Q: The target is a bacterial DUF1573 domain-containing protein.

Target sequence: MALLLTTFHCSAIKDTTKEVSQLLLGTNQFDFGQIDKNSKSIATVKIGLYNSGTTPVLILKADTSCKCVKTNFENDEIPPKGTAYLSISIETKELEGPFKKKVYLKTTAKNRVELIKISGNVTD

Starting nanobody, numbered sequentially: EVQLQASGGGFVQPGGSLRLSCAASGSTISNYAMGWFRQAPGKEREFVSAIFNNAGGYSYYADSVKGRFTISRDNSKNTVYLQMNSLRAEDTATYYCAPVGVEPVDGGYLYWGQGTQVTVSS

Predicted complex (target, then binder):
């Protein structure tokens, strides 16, 4: 019984250190397809963010690989079991042909940085 | 552009089972959270189940189907499944599959298929 109490203490520590918030994405990649820049100067997708954990997740920032990519999130705190959206917009004015761009979403979730890839083809 | 086709519906007695399939063409769906939805005549479309794109696959179910339905995916076949057990008359509906948590505002298309009919009747 004394050995089991020692094991219990270690198991309890392991259990408490494993319960952290988790962030799940609707997708980590999105292809805009063909974008006619004469009809759309900006194309946008909303990606759902779901907190499957028991603690809040804070969205700290979203870094992009290009000034042509803009991001917006209406809420920077996602409560436990809650949902938020990240809007990703691509400005097409100075783009031509195929593109691939990256968004680095930094949060307080266990996987601290989420990489989202967007792609498409700008035609005139 | 991704085309989604649900299949595997049919006519089954109460307590029976069916397995639905959602096959994608035009692009891979392995990076999308995918869901099943249903619509009975005269009712709004309702959420049934979802599976996320992470390796272990977190799955979620509407309360009305929890314990009876199981969502799964096979990325090698670009397909999502819904195993429906212990079927009830109230499960009668057209079933659709679609990505969840992605809303293309401009450009890009994620098309719903025509769905597959499930009829549960004695």

A: Every structure and outcome here reflects a computer prediction of the interface, not a laboratory measurement.

Q: What does p.Ala33Pro/p.Phe52Trp/p.Gly107Asp do to the nanobody?

A: It is far less likely to bind, by the model, and no reliable pose emerges. In the parent, Ala33 in CDR1 shares a backbone hydrogen bond with target Gly26, Phe52 in CDR2 rests against target Leu24, Leu25 and Tyr50, and Gly107 in CDR3 grazes target Lys40. Proline lacks a backbone NH and tryptophan needs more room, but no single cause can be identified. The parent stays.

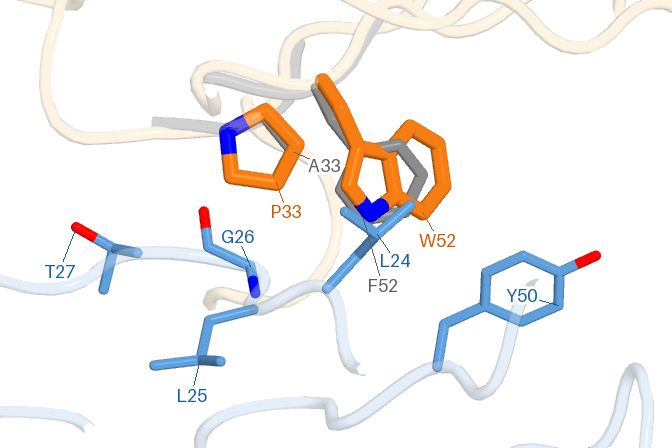
Mutations p.Phe52Trp/p.Ala33Pro are overlaid on the parent's pose near target Leu24, Gly26 and Tyr50, with old side chains gray, new ones orange and target residues blue. These views use one predicted model apiece and draw its polar contacts as dashes; the description keeps to bonds found in a majority of the models.

Q: What about p.Asn31Ser/p.Gly101Phe?

A: Predicted affinity rises, and this becomes the parent. Ser31 in CDR1 keeps asparagine's backbone hydrogen bond to target Thr27 and its contact with Gln29. Phe101 in CDR3 preserves glycine's backbone bond with target Gly48 and adds a ring lying against Gly48 and Thr83. A strand glycine leaves room for such a ring, so this packing plausibly helps, though the two mutations arrive together.

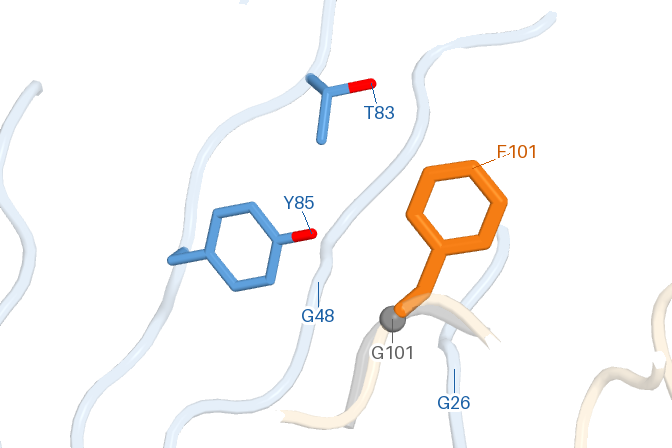
The p.Gly101Phe site is shown with target Gly48, Thr83 and Tyr85.

Q: How does p.Phe52Tyr/p.Tyr58Phe fare?

A: By the model, it is less likely to bind, so the parent stands. These CDR2 mutations add one hydroxyl and remove another. Residue 52 keeps target Leu24 and Leu25 but loses Tyr50, while residue 58 keeps Leu24 and Tyr50 but loses Ser52. The pose shifts, and binder Asp106 loses a hydrogen bond to the backbone of target Thr44. A hydroxyl at 52 may suit this greasy patch poorly.

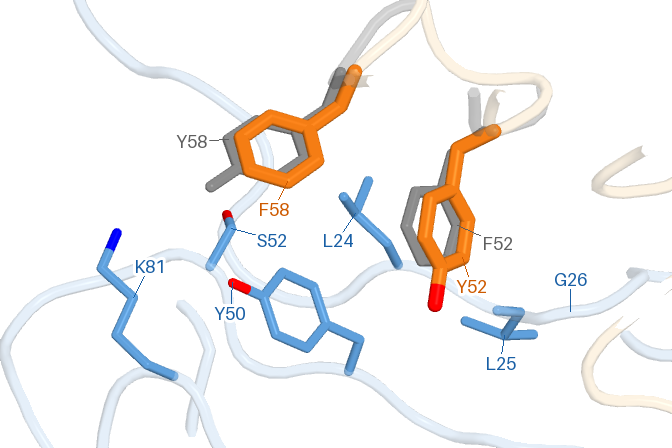
Mutations p.Tyr58Phe/p.Phe52Tyr appear beside target Leu24, Leu25, Tyr50 and Ser52.

Q: And p.Asn54Val/p.Gly108His?

A: Predicted affinity is about level, and the parent is kept. Val54 in CDR2 touches target Leu24 just as asparagine does, so its greasier side chain finds no new partner. In CDR3, Gly108 only brushes target Phe30, Asp31 and Phe32, and histidine makes no lasting contact. The pose moves and Asp106 again loses its bond to target Thr44, with no clear net cost.

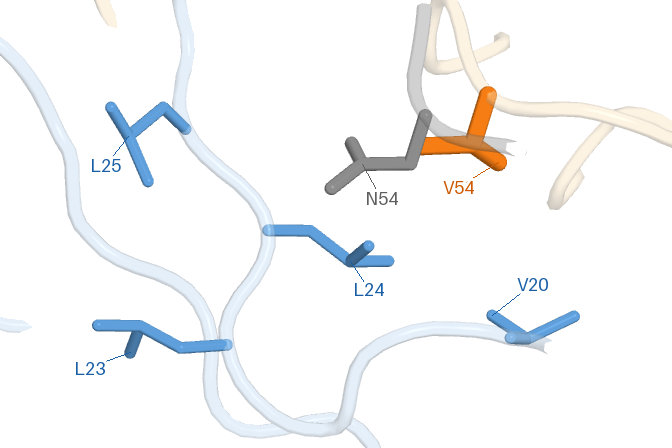
The p.Asn54Val site is shown with target Leu23, Leu24 and Leu25.

Q: What happens with p.Pro104Tyr?

A: The design is more likely to bind, by the model, and takes over as parent. Pro104 in CDR3 touches target Phe30, whereas tyrosine reaches both Phe30 and Phe32. The pose shifts, costing binder Asp106 its packing and salt bridge with target Lys40 and its hydrogen bond to Thr44. An aromatic ring among the target's phenylalanines, or a loop freed from proline, seems to outweigh those losses.

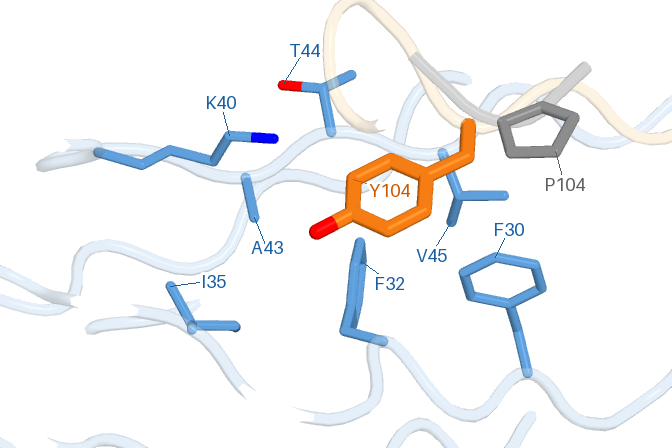
The p.Pro104Tyr site is shown with target Phe30, Phe32 and Lys40.

Q: What comes of p.Tyr58Ala/p.Tyr104Phe/p.Leu110Ile?

A: Predicted affinity rises, making this the new parent. Tyr58 contacts target Leu24, Tyr50 and Ser52 and hydrogen-bonds to Tyr50, while alanine merely skims Leu24. Phe104 keeps target Phe30 but not Phe32. In CDR3, Ile110 brushes target Leu3, where leucine has no stable partner.

These local changes explain little, but the pose also shifts. The binder's framework Phe47 and Tyr60 now meet target Cys10 and Tyr50 respectively, and its Glu103 packs against target Lys46. Meanwhile binder Val102 leaves target Phe30, and Val105 loses a backbone bond with target Thr44. The overall fit may be better, with no one mutation earning the credit.

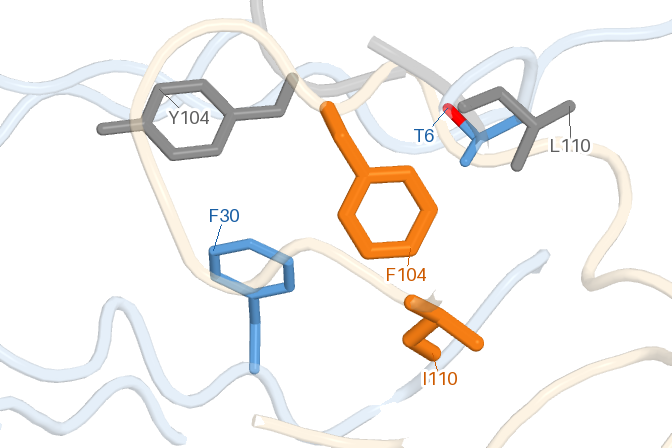
Mutations p.Tyr104Phe/p.Leu110Ile appear near target Thr6 and Phe30, with the old binder overlaid on the new pose.

Q: What if residue 101 reverts, with p.Phe101Gly?

A: Predicted affinity falls sharply, so Phe101 stays. Glycine keeps the backbone bond with target Gly48 and adds one to Tyr50, but the ring's packing against Cys10, Gly48 and Thr83 disappears. Binder Phe47 and Trp112 also lose target Cys10 and Leu3 respectively, although Val102 regains Phe30. This lone mutation shows that the side chain matters, probably by filling space that backbone bonds leave empty.

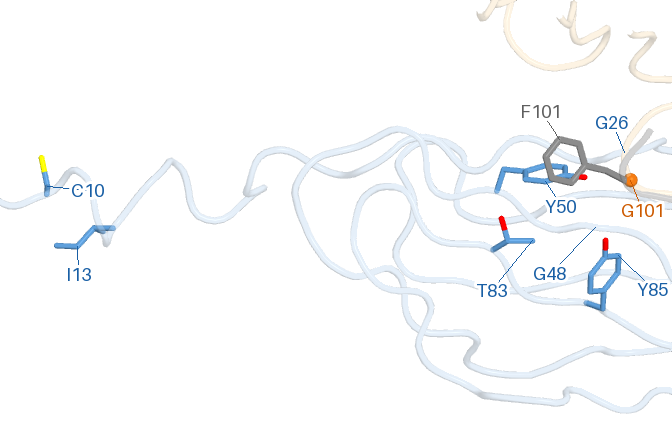
The p.Phe101Gly site is shown with target Cys10, Gly48, Tyr50 and Thr83.

Q: And p.Phe101Tyr?

A: By the model, it is about as likely to bind as the parent, which remains. Tyrosine retains the backbone bond and the packing on target Gly48 and Thr83, trading Cys10 for Tyr50. The ring appears to be what counts, with the hydroxyl tolerated.

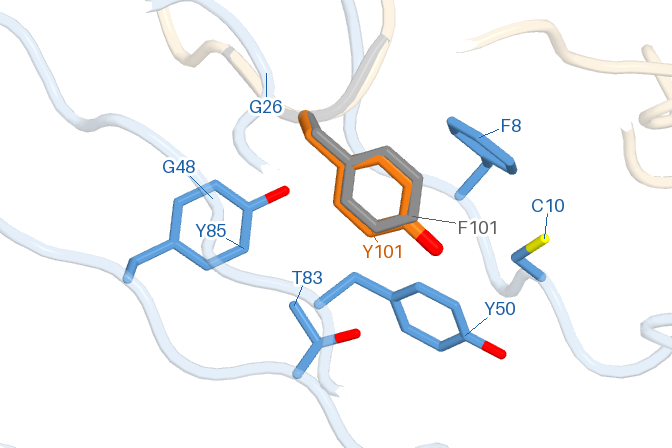
The p.Phe101Tyr site is shown with target Cys10, Gly48, Tyr50 and Thr83.

Q: How does p.Tyr32Phe/p.Asp106Ser/p.Tyr109Leu compare?

A: It is much less likely to bind, by the model, and is set aside. Phe32 in the binder's CDR1 keeps target Thr27 and adds Phe30. In CDR3, Asp106 lies against target Lys40 and Ala43 and hydrogen-bonds to the Thr44 backbone, whereas serine hardly reaches them. Residue 109 trades packing on target Leu4 for a glancing touch of Leu3. Binder Gly108 loses the backbone bond it now makes with target Phe32, and Trp112 loses target Leu3. A loosened CDR3 is a plausible cause.

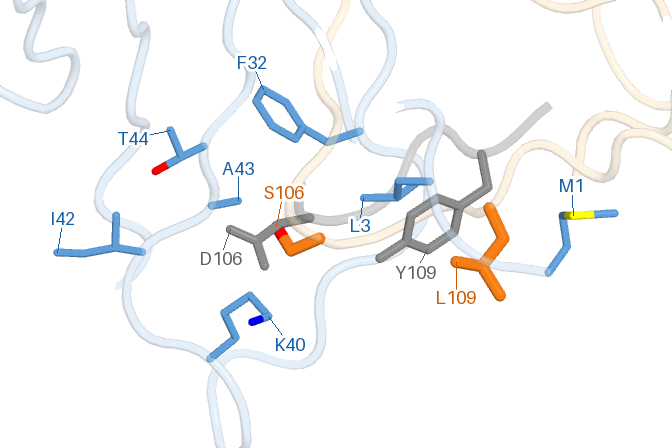
Mutations p.Asp106Ser/p.Tyr109Leu appear with target Leu3, Lys40, Ala43 and Thr44.

Q: What does p.Tyr32Asp/p.Gly108Ser do?

A: Predicted affinity falls steeply, and the parent is unchanged. Asp32 replaces ring packing on target Thr27 with a hydrogen bond, and Ser108 lacks glycine's backbone bond with target Phe32. As the pose moves, binder Ser31 switches a hydrogen bond from target Thr27 to Gln29. Binder Val105 gains a backbone bond with target Thr44, while Asp106 loses its own, along with the Ala43 contact. The new polar contacts apparently fail to compensate.

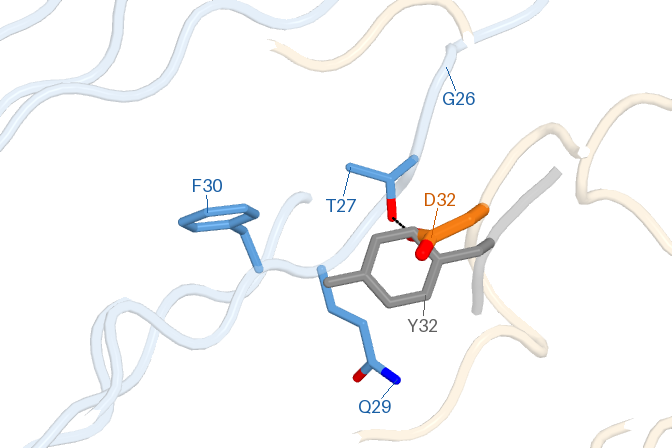
The p.Tyr32Asp site is shown with target Thr27, Gln29 and Phe30.

Q: What about p.Gly107Asn alone?

A: The model makes it far less likely to bind, so glycine stays. Gly107 only grazes target Phe30 and Phe32, and asparagine holds no contact, but the neighbors suffer. Binder Asp106 and Gly108 lose their backbone bonds with target Thr44 and Phe32 respectively, and Trp112 leaves target Leu3, though Val102 picks up Phe30. Glycine probably permits a loop shape that positions the residues on either side.

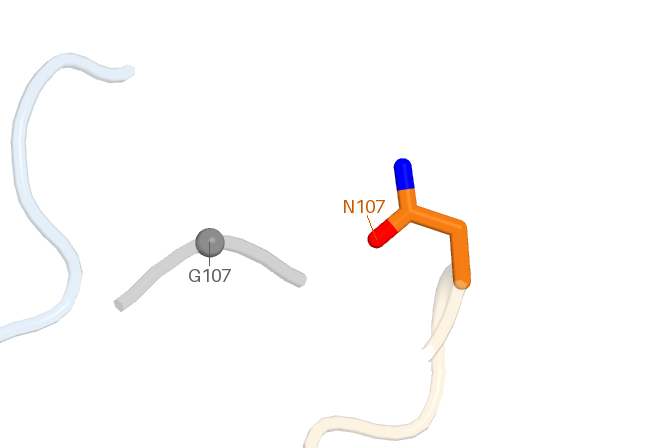
The p.Gly107Asn site is shown with the old binder overlaid on the new pose and no target residue close enough to draw.

Q: And p.Tyr32Thr/p.Tyr109Gly?

A: There is a large fall in predicted affinity, and neither mutation is kept. Thr32 still touches target Thr27 and adds a hydrogen bond, but Gly109 has no side chain to cover target Leu4. The pose shifts, bringing new contacts with target Gln29, Phe30 and Phe32, while binder Asp106 and Gly108 lose their backbone bonds and Phe47 leaves target Cys10. Either tyrosine could be helping to brace the interface.

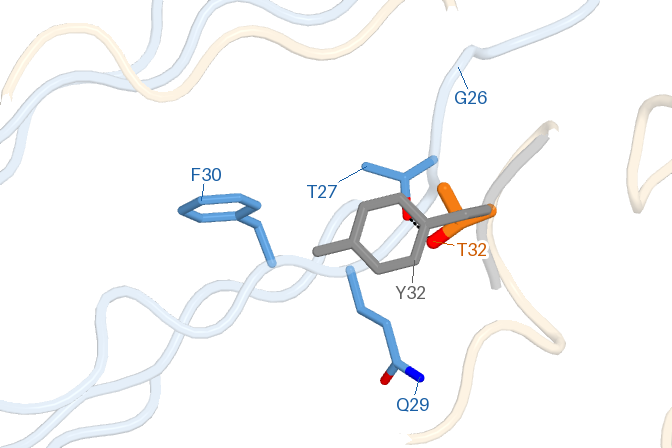
The p.Tyr32Thr site is shown with target Gly26, Thr27 and Gln29.

Q: What is the result of p.Ala33Asn/p.Val102Asn/p.Glu103Gln?

A: It is far less likely to bind, by the model, with no dependable pose, so the parent holds. In the parent, Ala33 and Val102 both sit against target Gly26, with Val102 also touching Thr27, while Glu103 pairs its backbone with target Lys46 and packs against it. Asparagines may be too polar for that close fit, and glutamine removes a charge beside lysine, but these remain guesses.

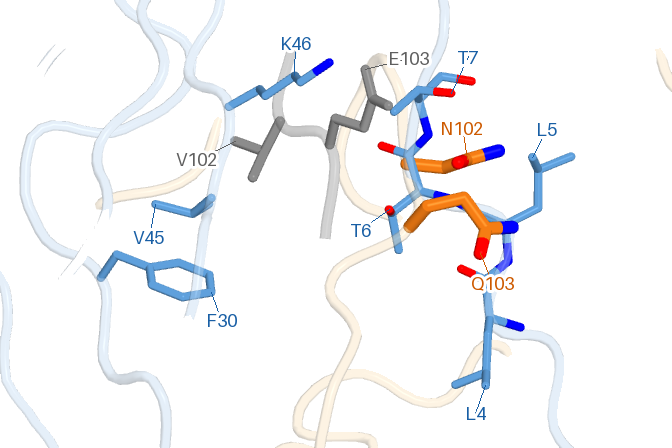
Mutations p.Val102Asn/p.Glu103Gln are overlaid on the parent's pose near target Phe30, Val45 and Lys46.

Q: How about p.Ser59Asn/p.Glu103Asp/p.Gly108Pro?

A: Predicted affinity falls, leaving the parent in place. Residue 59 in CDR2 loses a faint touch of target Asp15, and Asp103 keeps both of glutamate's interactions with target Lys46. Pro108 rests on target Phe32 but loses the backbone bond, as might be expected without an NH. Binder Phe47 and Phe101 also lose their packing on target Cys10 and Gly48 respectively. Any of these losses could contribute.

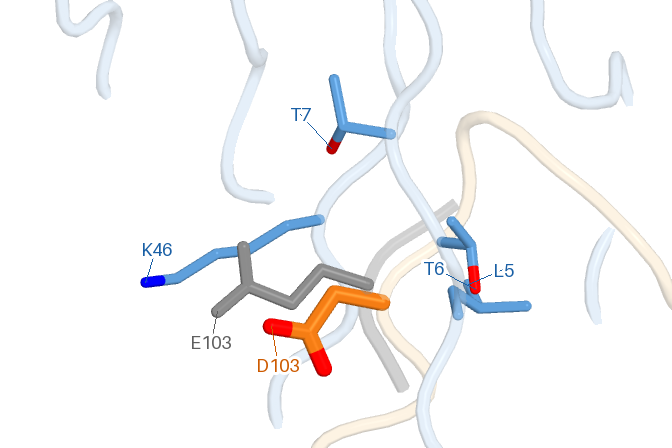
The p.Glu103Asp site is shown with target Thr6, Thr7 and Lys46.

Q: What does p.Phe101Gly/p.Gly108Glu give?

A: A design much less likely to bind, by the model, which is not carried forward. Gly101 keeps only the backbone bond with target Gly48, and Glu108 loses glycine's bond with target Phe32. Binder Phe47 and Phe52 part from target Cys10 and Tyr50 respectively. Removing the ring at 101 is already very costly alone, so glutamate's share is unclear.

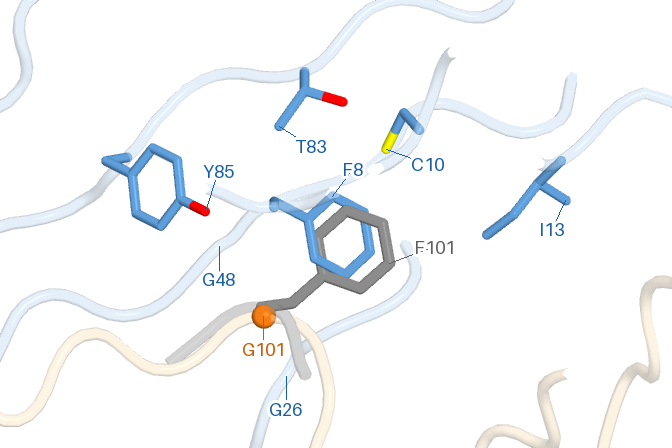
The p.Phe101Gly site is shown with target Phe8, Cys10, Gly48 and Thr83.

Q: And p.Ser31Gln/p.Phe101Gly/p.Phe104Tyr?

A: Predicted affinity falls a long way, and the parent is retained. Gln31 keeps the backbone bond to target Thr27 and the Gln29 contact but loses serine's side-chain bond to Thr27. Gly101 again gives up the ring's packing. Tyr104 adds target Phe32 and a hydrogen bond to Lys40. The shifted pose gains contacts with target Phe30, Lys40 and Thr44 but sheds packing on Cys10, Lys46 and Tyr50. The gains apparently cannot replace the ring at 101.

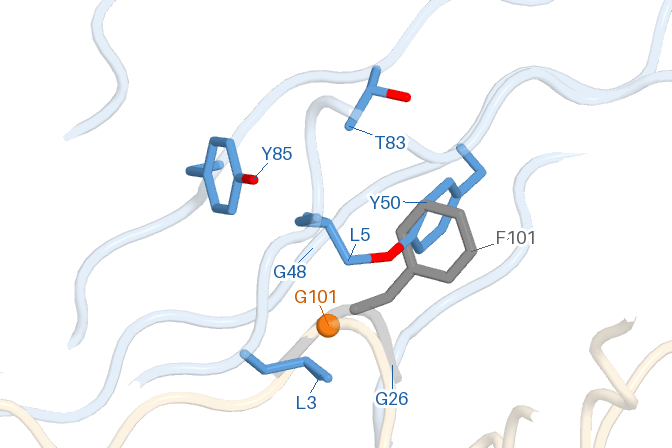
The p.Phe101Gly site is shown with target Gly48, Tyr50, Thr83 and Tyr85.

Q: What happens with p.Ser31Tyr/p.Asn53Arg/p.Glu103Trp?

A: By the model, it is far less likely to bind, and no trustworthy pose forms, so the parent stays. In the parent, Ser31 hydrogen-bonds to target Thr27, Asn53 in CDR2 skims target Asn28, and Glu103 lies along target Lys46. All three replacements are bulkier, so crowding is possible, but there are no reliable contacts to confirm it.

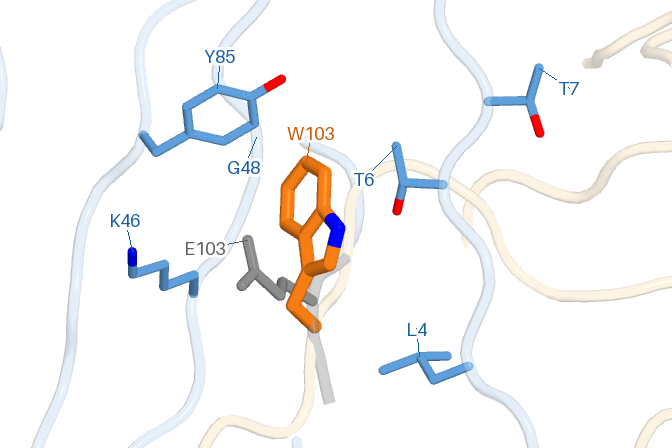
The p.Glu103Trp mutation is overlaid on the parent's pose near target Thr6, Lys46 and Tyr85.

Q: Which design is best overall?

A: The one carrying p.Asn31Ser/p.Tyr58Ala/p.Gly101Phe/p.Pro104Phe/p.Leu110Ile. Its predicted affinity is far above the starting nanobody's, and its interface is modelled with confidence.

Final sequence: EVQLQASGGGFVQPGGSLRLSCAASGSTISSYAMGWFRQAPGKEREFVSAIFNNAGGASYYADSVKGRFTISRDNSKNTVYLQMNSLRAEDTATYYCAPVFVEFVDGGYIYWGQGTQVTVSS

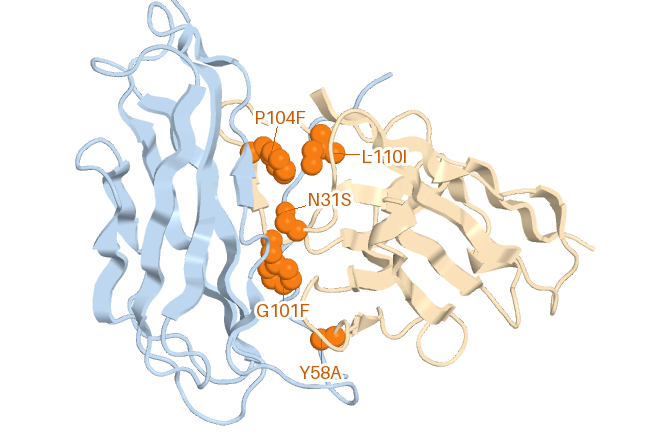
The whole complex shows the target in pale blue and the binder in pale orange, with side chains that differ from the start as orange spheres.

Q: What does this target want from a binder?

A: The predictions favor a CDR3 whose backbone pairs with the target, through binder residues 101, 103, 106 and 108 to target Gly48, Lys46, Thr44 and Phe32 respectively. The clearest side-chain preferences are phenylalanine or tyrosine at 101, over target Gly48 and Thr83, an aromatic at 104 against target Phe30, and glycine at 107.

Evidence from combined mutations is weaker. It favors keeping the binder's small Ser31 and Ala33, with Tyr32 and Val102, around target Gly26 and Thr27. It also supports acidic residues at 103 and 106 near the target's lysines, Gly108, Phe52 on target Leu24, Leu25 and Tyr50, and Tyr109 on target Leu4. Position 58 needs no ring. The framework contributes too, with binder Phe37, Phe47, Tyr60 and Trp112 covering the target's N-terminal stretch and Asp63 forming a salt bridge with target Lys14.

The predictions argue against stripping the ring from 101, disturbing the glycines in CDR3's 107–108 bend, or putting bulky or polar replacements into several close-fitting sites at once.